# Designing a nanobody against a ribosomal L7Ae family protein

The target is a ribosomal L7Ae/L30e/S12e/Gadd45 family protein from Eubacteriales.

Target sequence: MLSICQKAGKIVSGEFAVEKALQDGSALYVIIANNASENTKKKFENKSFYYKIEYIIYGEKEVLSNSIGKYNRTVFAILDEGFYKKIREYIENDIKQG

Starting nanobody, numbered sequentially along the chain: QVKLEESGGGSVQTGGSLRLTCAASGRASSLAAVGWFRQAPGKEREFVSGIYRFAGITGYADSVKGRFTISRDNAKNTVDLQMNSLKPEDTAIYYCAAMLGGGDFTLEENYNYWGQGTQVTVSS

Folding the sequences together gives this model.
């Protein structure tokens, strides 16, 4: 799912890019890796709350980064409504199944 | 999968205090927020209080502000609701609920997991 989102140009990654996407209103959903630092989790929970954007703590940075051809990225923003809904549904189903 | 268990409910006189605890188990590391809701007989379930996991942002229904305090203990995976200056109107079944993602924690529909509820009864 994320690799398709990357090919469509509908995901950004990294703290600076995600912060810019929140500030300019293009971010619709924020994903924060489980193994992001505590400071990163606090920062992006605060920013997502401030900008009223839904977020989730999910996945490992290595897996998430690799899925979009990046390295060592801990935060991601989805820029498209359709991808946001599909990704949220996927994550919820994954967590329910364990 | 996440399991939520409430504890601390019971009966108390007007002006008394109770402390509710919500313990999360299972895949709790993905939870973004915990909320407390309550439902009195014949009424719709309503938001009482909520807390986000990492920044600790809290919210309260107007009817409980100044009397209830929500707090979290990440080491124990618990969230507590300290209820002071209790009134008969606070009588209800209190439910702990958890959100996978961060969103408006006042909205019941944003919560993915629910406890079974614990009865709080405040007598006059």
């Amino acid at each position: 799912m994320l690799s398709i989102c990357q090919k469509a140009g509908k995901i950004v990654s990294g703290e600076f890019a995600v912060e810019k996407a929140l500030q300019d209103g293009s971010a619709l959903y924020v994903i924060i890796a489980n193994n992001a630092s505590e400071n990163t989790k606090k920062k992006f929970e605060n920013k997502s709350f401030y900008y009223k954007i839904e977020y989730i703590i999910y996945g490992e940075k290595e897996v998430l980064s690799n899925s979009i051809g990046k390295y060592n990225r801990t935060v991601f923003a989805i820029l498209d409504e359709g991808f946001y809904k599909k990704i949220r549904e996927y994550i919820e189903n994954d967590i329910k199944q364990g | 999968q996440v399991k939520l268990e409430e504890s601390g409910g019971g009966s108390v006189q007007t002006g008394g205090s109770l402390r509710l605890t919500c313990a999360a188990s299972g895949r709790a590391s993905s939870l973004a927020a915990v909320g407390w809701f309550r439902q009195a007989p014949g009424k719709e379930r309503e938001f009482v209080s909520g807390i986000y996991r990492f920044a600790g942002i809290t919210g309260y229904a107007d009817s409980v502000k100044g009397r209830f305090t929500i707090s979290r203990d990440n080491a124990k995976n618990t969230v507590d609701l300290q209820m002071n200056s209790l009134k008969p109107e606070d009588t209800a079944i209190y439910y702990c609920a958890a959100m996978l993602g961060g969103g408006d924690f006042t909205l019941e529909e944003n919560y993915n997991y629910w406890g079974q509820g614990t009865q709080v009864t405040v007598s006059s």

All structures here are computed, and every effect on binding is a prediction drawn from the modelled interface, not a measurement.

## CDR2 and its neighboring loops

The first variant combines Y52->A and I57->M in CDR2 with G102->F in CDR3, and the modelled interface deteriorates sharply. In the starting design, binder Y52 rests against the target's helix residues E45 and F49, binder I57 also meets F49, and G102 forms a backbone hydrogen bond with the target's strand residue Y55. The variant cannot be placed reliably. Lost aromatic surface or crowding at the strand could be responsible. The starting design remains the incumbent, the best so far.

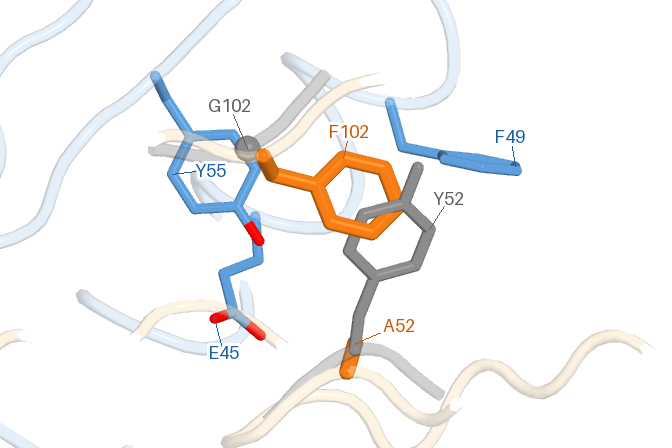
G102->F and Y52->A beside target E45, F49 and Y55, with old side chains gray, new ones orange and target residues blue. In every panel, a dashed line is a polar contact in that particular model; the description keeps to bonds found in a majority of the models.

G101->S with G102->F is expected to reduce affinity greatly. Binder G101 only grazes target Y55 and I56, while G102 supplies the backbone bond, and the variant has no dependable pose. Glycine allows close approaches and unusual backbone angles, which phenylalanine may prevent.

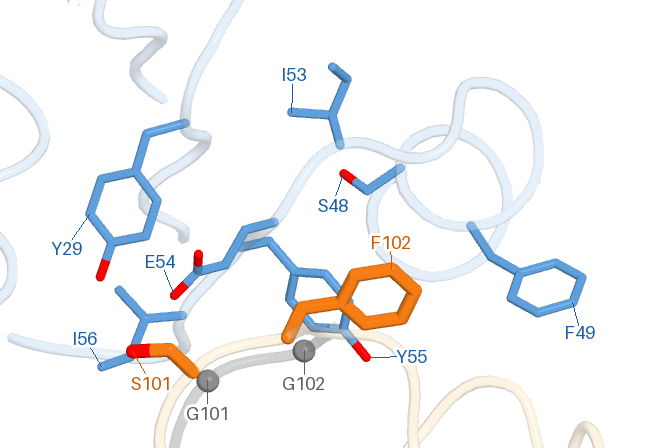
G102->F and G101->S laid onto the earlier pose, near target E54, Y55 and I56.

With R53->T, F54->V and L100->T, the modelled interface deteriorates badly, leaving the pose uncertain. Binder R53 hardly reaches target E45, but F54 lies across target E38, K41, K42, E45 and I57, and L100 meets E92 and I95 on another target helix. Shrinking both hydrophobic side chains plausibly gives up too much buried surface.

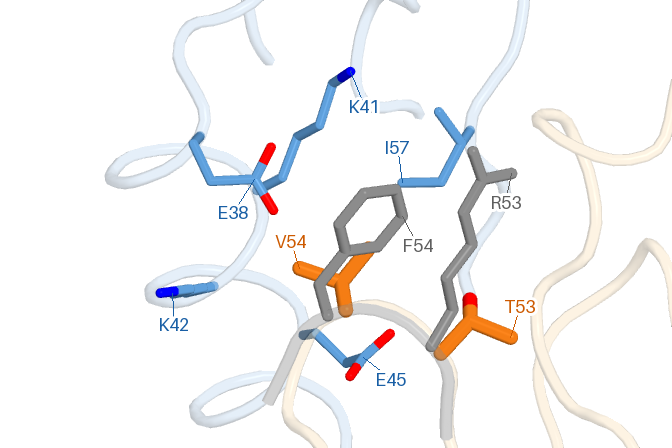
F54->V and R53->T laid onto the earlier pose, with target E38, K41, K42, E45 and I57.

A large drop in affinity is predicted for A32->T, Y52->F and R53->F. Binder A32, in CDR1, sits against target Y55, where a branched threonine may not fit. The other mutations remove a hydroxyl and a positive charge near target E45. Without a trustworthy pose, the cause stays open.

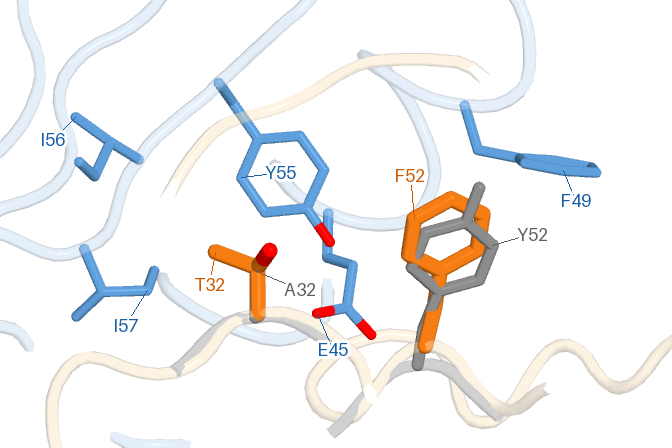
Y52->F and A32->T laid onto the earlier pose, near target E45, F49 and Y55.

Pairing G56->M with I57->L is expected to reduce affinity. Binder G56 brushes target E45, binder I57 leans on target F49, and their replacements yield no clear binding position. Giving up a glycine may strain this turn of CDR2.

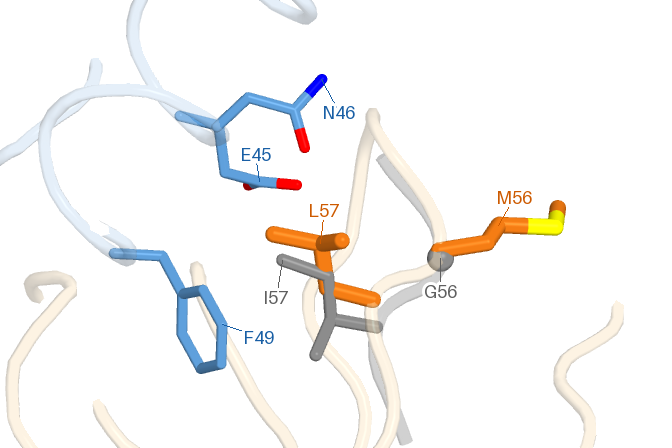
I57->L and G56->M near target E45, N46 and F49.

The modelled interface also deteriorates with R27->G and Y52->F. Binder R27, in CDR1, makes only glancing contact with target D94, I95 and G98, and phenylalanine keeps the ring that Y52 sets against target E45 and F49. These modest changes do not readily explain why the pose becomes unreliable. The starting design is still the incumbent.

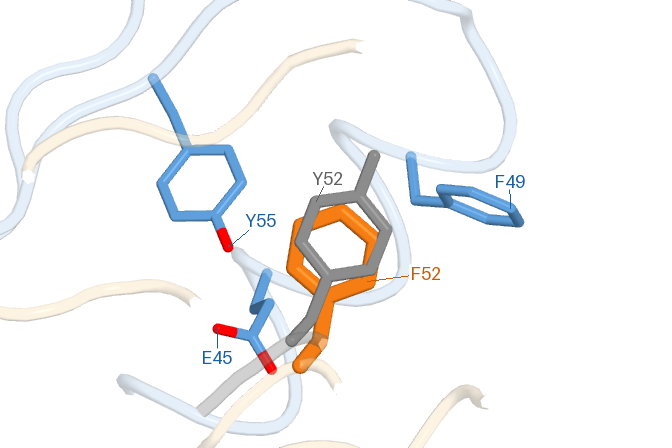
Y52->F with target E45, F49 and Y55.

## CDR3 along the target's strand

L100->Y together with G101->A is expected to enhance affinity. Tyrosine keeps the leucine's contacts with target E92 and I95 and also reaches strand residue I56. Alanine settles against target E54 and I56, where glycine had only skimmed the strand. Both appear to fill available space, so the credit is shared, and both carry forward into a new incumbent.

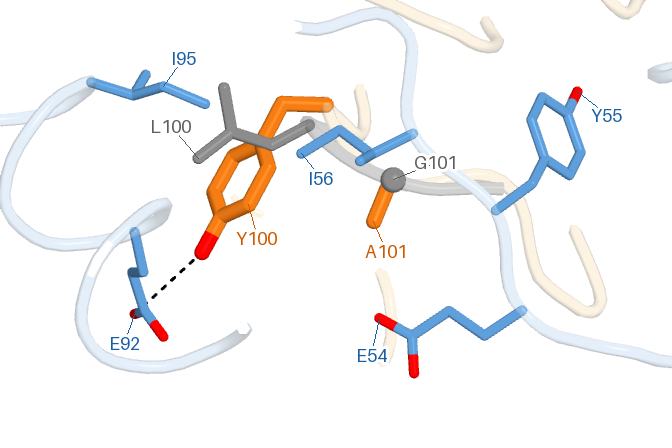
L100->Y and G101->A among target E54, Y55, I56, E92 and I95.

With A101->S and G103->R, the modelled interface improves. Serine gives up alanine's contact with target I56 but hydrogen-bonds to target E54. Arginine lies along that same glutamate and forms a salt bridge, where G103 had no lasting contact. Satisfying the carboxylate seems to outweigh bringing a positive charge near target R88. This variant becomes the incumbent.

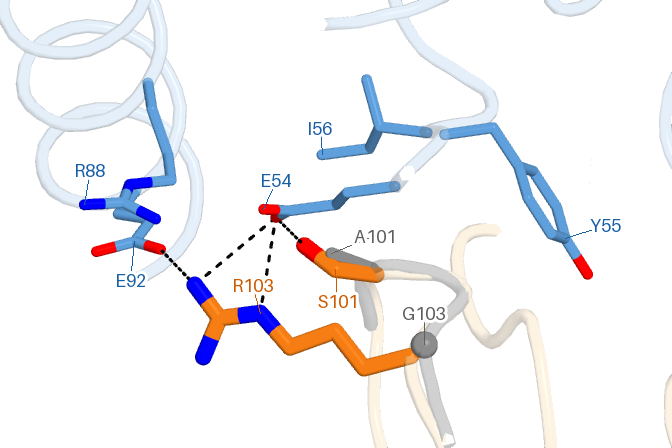
A101->S and G103->R near target E54, Y55, I56 and R88.

Y52->V plus G102->D is expected to reduce affinity severely, and no reliable pose emerges. Valine removes the ring facing target E45 and F49. Aspartate replaces the glycine bonded to target Y55 and puts a negative charge near an already acidic surface. Either could be costly, and neither is kept.

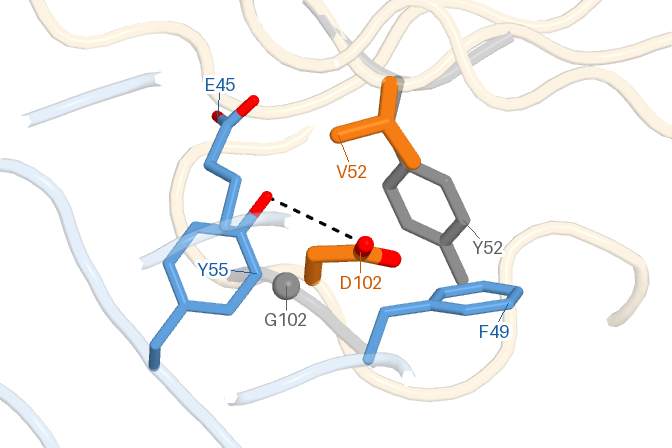
Y52->V and G102->D beside target E45, F49 and Y55.

## Around the target's E45 helix

For S30->N, Y52->F and A55->T, the modelled interface deteriorates steeply. The nanobody shifts. Its F52 leaves target E45 and F49 for I53 and E54, and its T55 meets target E54 in place of alanine's backbone bond to E45. Binder S30 had grazed target I57, whereas N30 touches target K85 and makes a backbone hydrogen bond to R88. Binder Y100 also loses target E92. The new contacts apparently cannot replace the original seating.

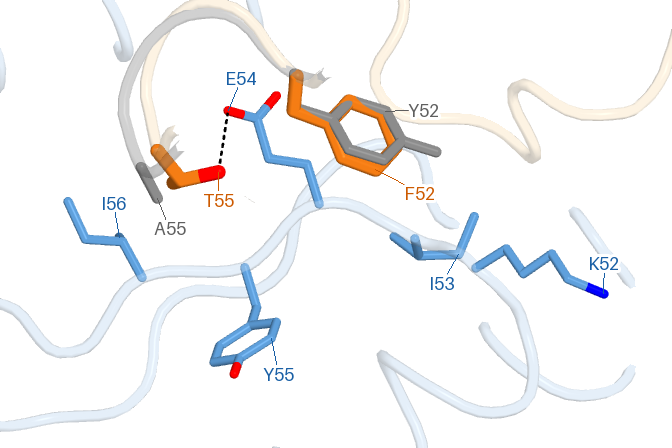
Y52->F and A55->T, with the old binder laid onto the new pose, near target I53, E54 and Y55.

A55->T with Y100->L is expected to reduce affinity. Threonine keeps the backbone bond to target E45, adds a side-chain hydrogen bond to it and touches target N46. Leucine, like tyrosine, contacts target E92 and I95, and binder R27 swaps its bond to target G98 for a salt bridge with D94. However, binder Y52 loses target E45 and binder I57 loses target N46, suggesting that threonine nudges its neighbors away. The smaller leucine may also contribute.

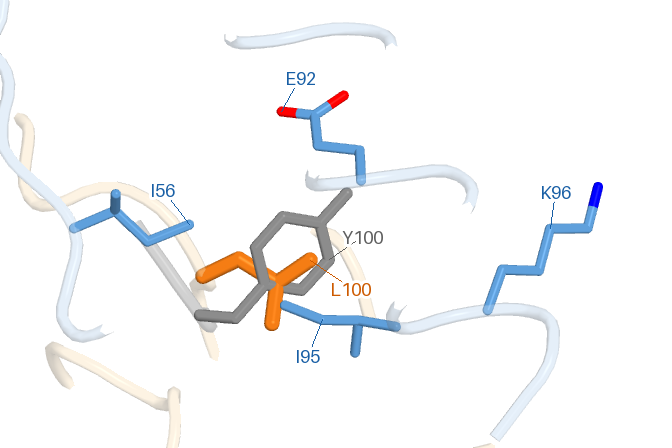
Y100->L beside target I56, E92, I95 and K96.

Affinity is also predicted to fall with S30->N and A55->T. Binder N30 only skims target N34, I57 and I95, adding little over serine. T55 again gains its hydrogen bond to target E45, and again binder Y52 and I57 lose target E45 and N46, respectively. The repetition points to threonine: an extra bond may not pay for disturbing the surrounding loop.

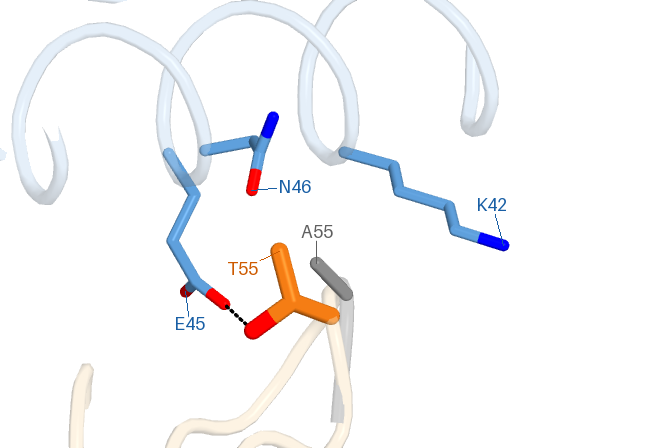
A55->T with target K42, E45 and N46.

Combining F54->L and A55->M makes the modelled interface deteriorate markedly. Leucine retains the phenylalanine's contacts with target K41, K42, E45 and I57, methionine reaches target K42, and both keep their backbone bonds to E45. Yet binder Y52 and I57 lose the same contacts as with threonine, and R27 loses its bond to target G98. Bulk at binder position 55 is again a suspect, though the flat ring at 54 may matter too.

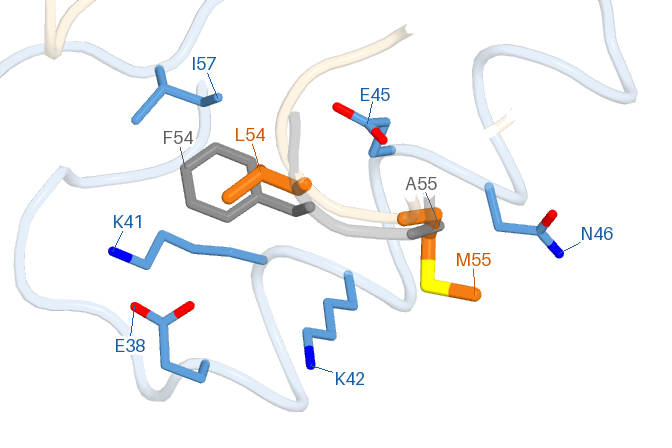
F54->L and A55->M against target K41, K42, E45, N46 and I57.

## The aromatic patch and its flanks

Y52->F alongside R103->G is expected to reduce affinity substantially. Binder F52 keeps target E45 and F49 and adds Y55, while binder A55 gains contact with target E45 and N46. Glycine at 103, though, gives up the arginine's contact and salt bridge with target E54, and binder R27 loses its bond to target G98. With CDR2 well seated, removing the arginine is the likelier cause.

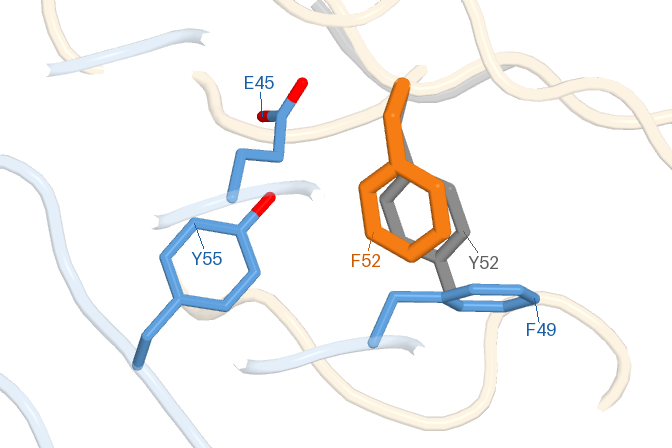
Y52->F near target E45, F49 and Y55.

Under Y52->H, R53->G and Y100->V, the modelled interface deteriorates heavily. Histidine keeps target E45 and F49 and hydrogen-bonds to target Y55. Glycine gains a backbone bond to target E45, which arginine only brushed, and valine retains target E92 and I95 while adding I56. Binder Q1 and R27 also find new bonds, but F54 loses side-chain contact with target K42 and E45. That loss and the smaller side chains may outweigh the gains, although the contacts do not fully explain so large a drop. The incumbent stands.

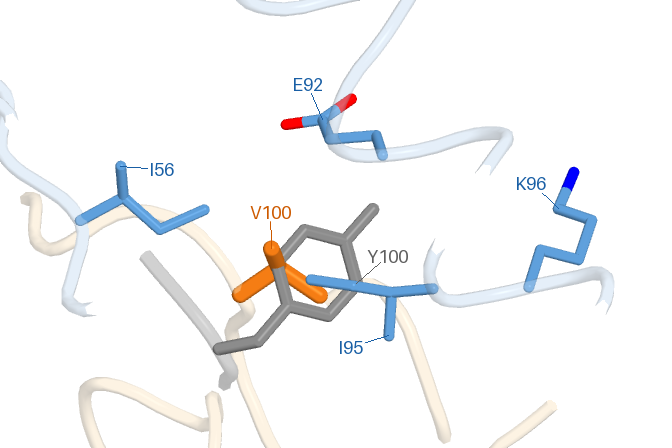
Y100->V with target I56, E92, I95 and K96.

A28->T, S30->N and Y52->F together are expected to enhance affinity. Binder N30 hydrogen-bonds to target N34 and rests on I95, where serine only grazed target I57. Binder F52 adds target Y55 to E45 and F49, and binder A55 gains target N46. Position 28 makes no stable target contact before or after, so any effect there is probably indirect. N30 and F52 both appeared in poorer variants, so their value may depend on context, here including A55 and R103. All three mutations are kept.

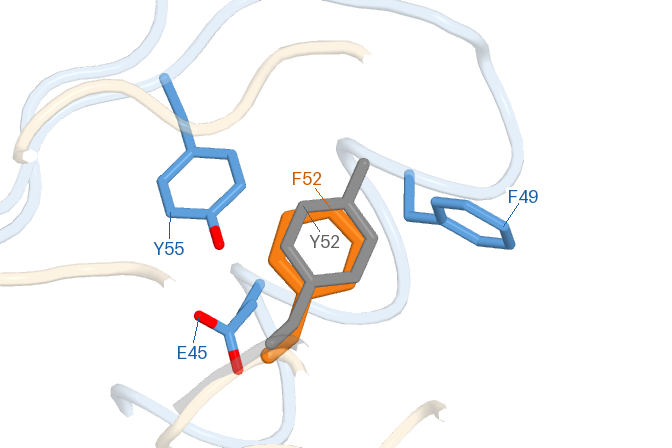
Y52->F among target E45, F49 and Y55.

## What this target wants from a binder

That last variant is the best design overall, with a confidently modelled interface and much higher predicted affinity than the start. It carries A28->T, S30->N, Y52->F, L100->Y, G101->S and G103->R.

Final sequence: QVKLEESGGGSVQTGGSLRLTCAASGRTSNLAAVGWFRQAPGKEREFVSGIFRFAGITGYADSVKGRFTISRDNAKNTVDLQMNSLKPEDTAIYYCAAMYSGRDFTLEENYNYWGQGTQVTVSS

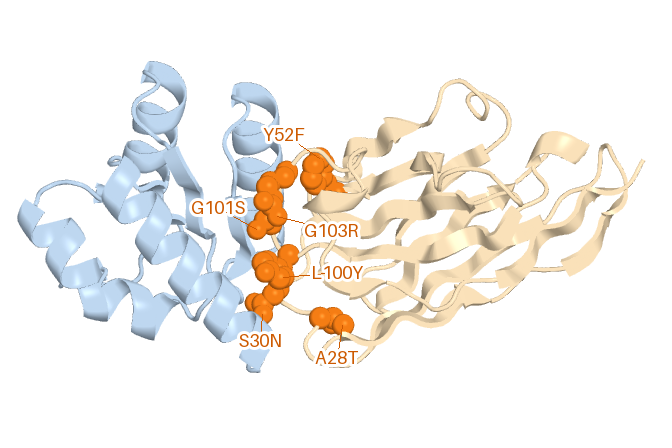
The whole final complex, with the target pale blue, the binder pale orange and side chains that differ from the start as orange spheres.

Against the target's E45 helix, the predictions favor aromatic rings at binder positions 52 and 54, a small alanine at 55, and isoleucine at 57 to meet target N46 and F49. The backbones of binder F54 and A55 hydrogen-bond to target E45. In CDR1, they favor keeping A32 against target Y55, with an asparagine at 30 that can reach target N34.

In CDR3, they favor tyrosine at 100 against target E92 and I95, and glycine at 102, whose backbone pairs with target Y55. Serine at 101 and arginine at 103 suit target E54, although in the final model only the arginine's contact persists, without its salt bridge.

The changes to avoid, by these predictions, are replacing binder G102, enlarging A55, shrinking the side chains at 52, 54 or 100, and removing R103. Each was tested alongside other mutations, so these are patterns rather than isolated effects. Throughout, added hydrogen bonds seem to count for little when CDR2 loses its close fit to the helix.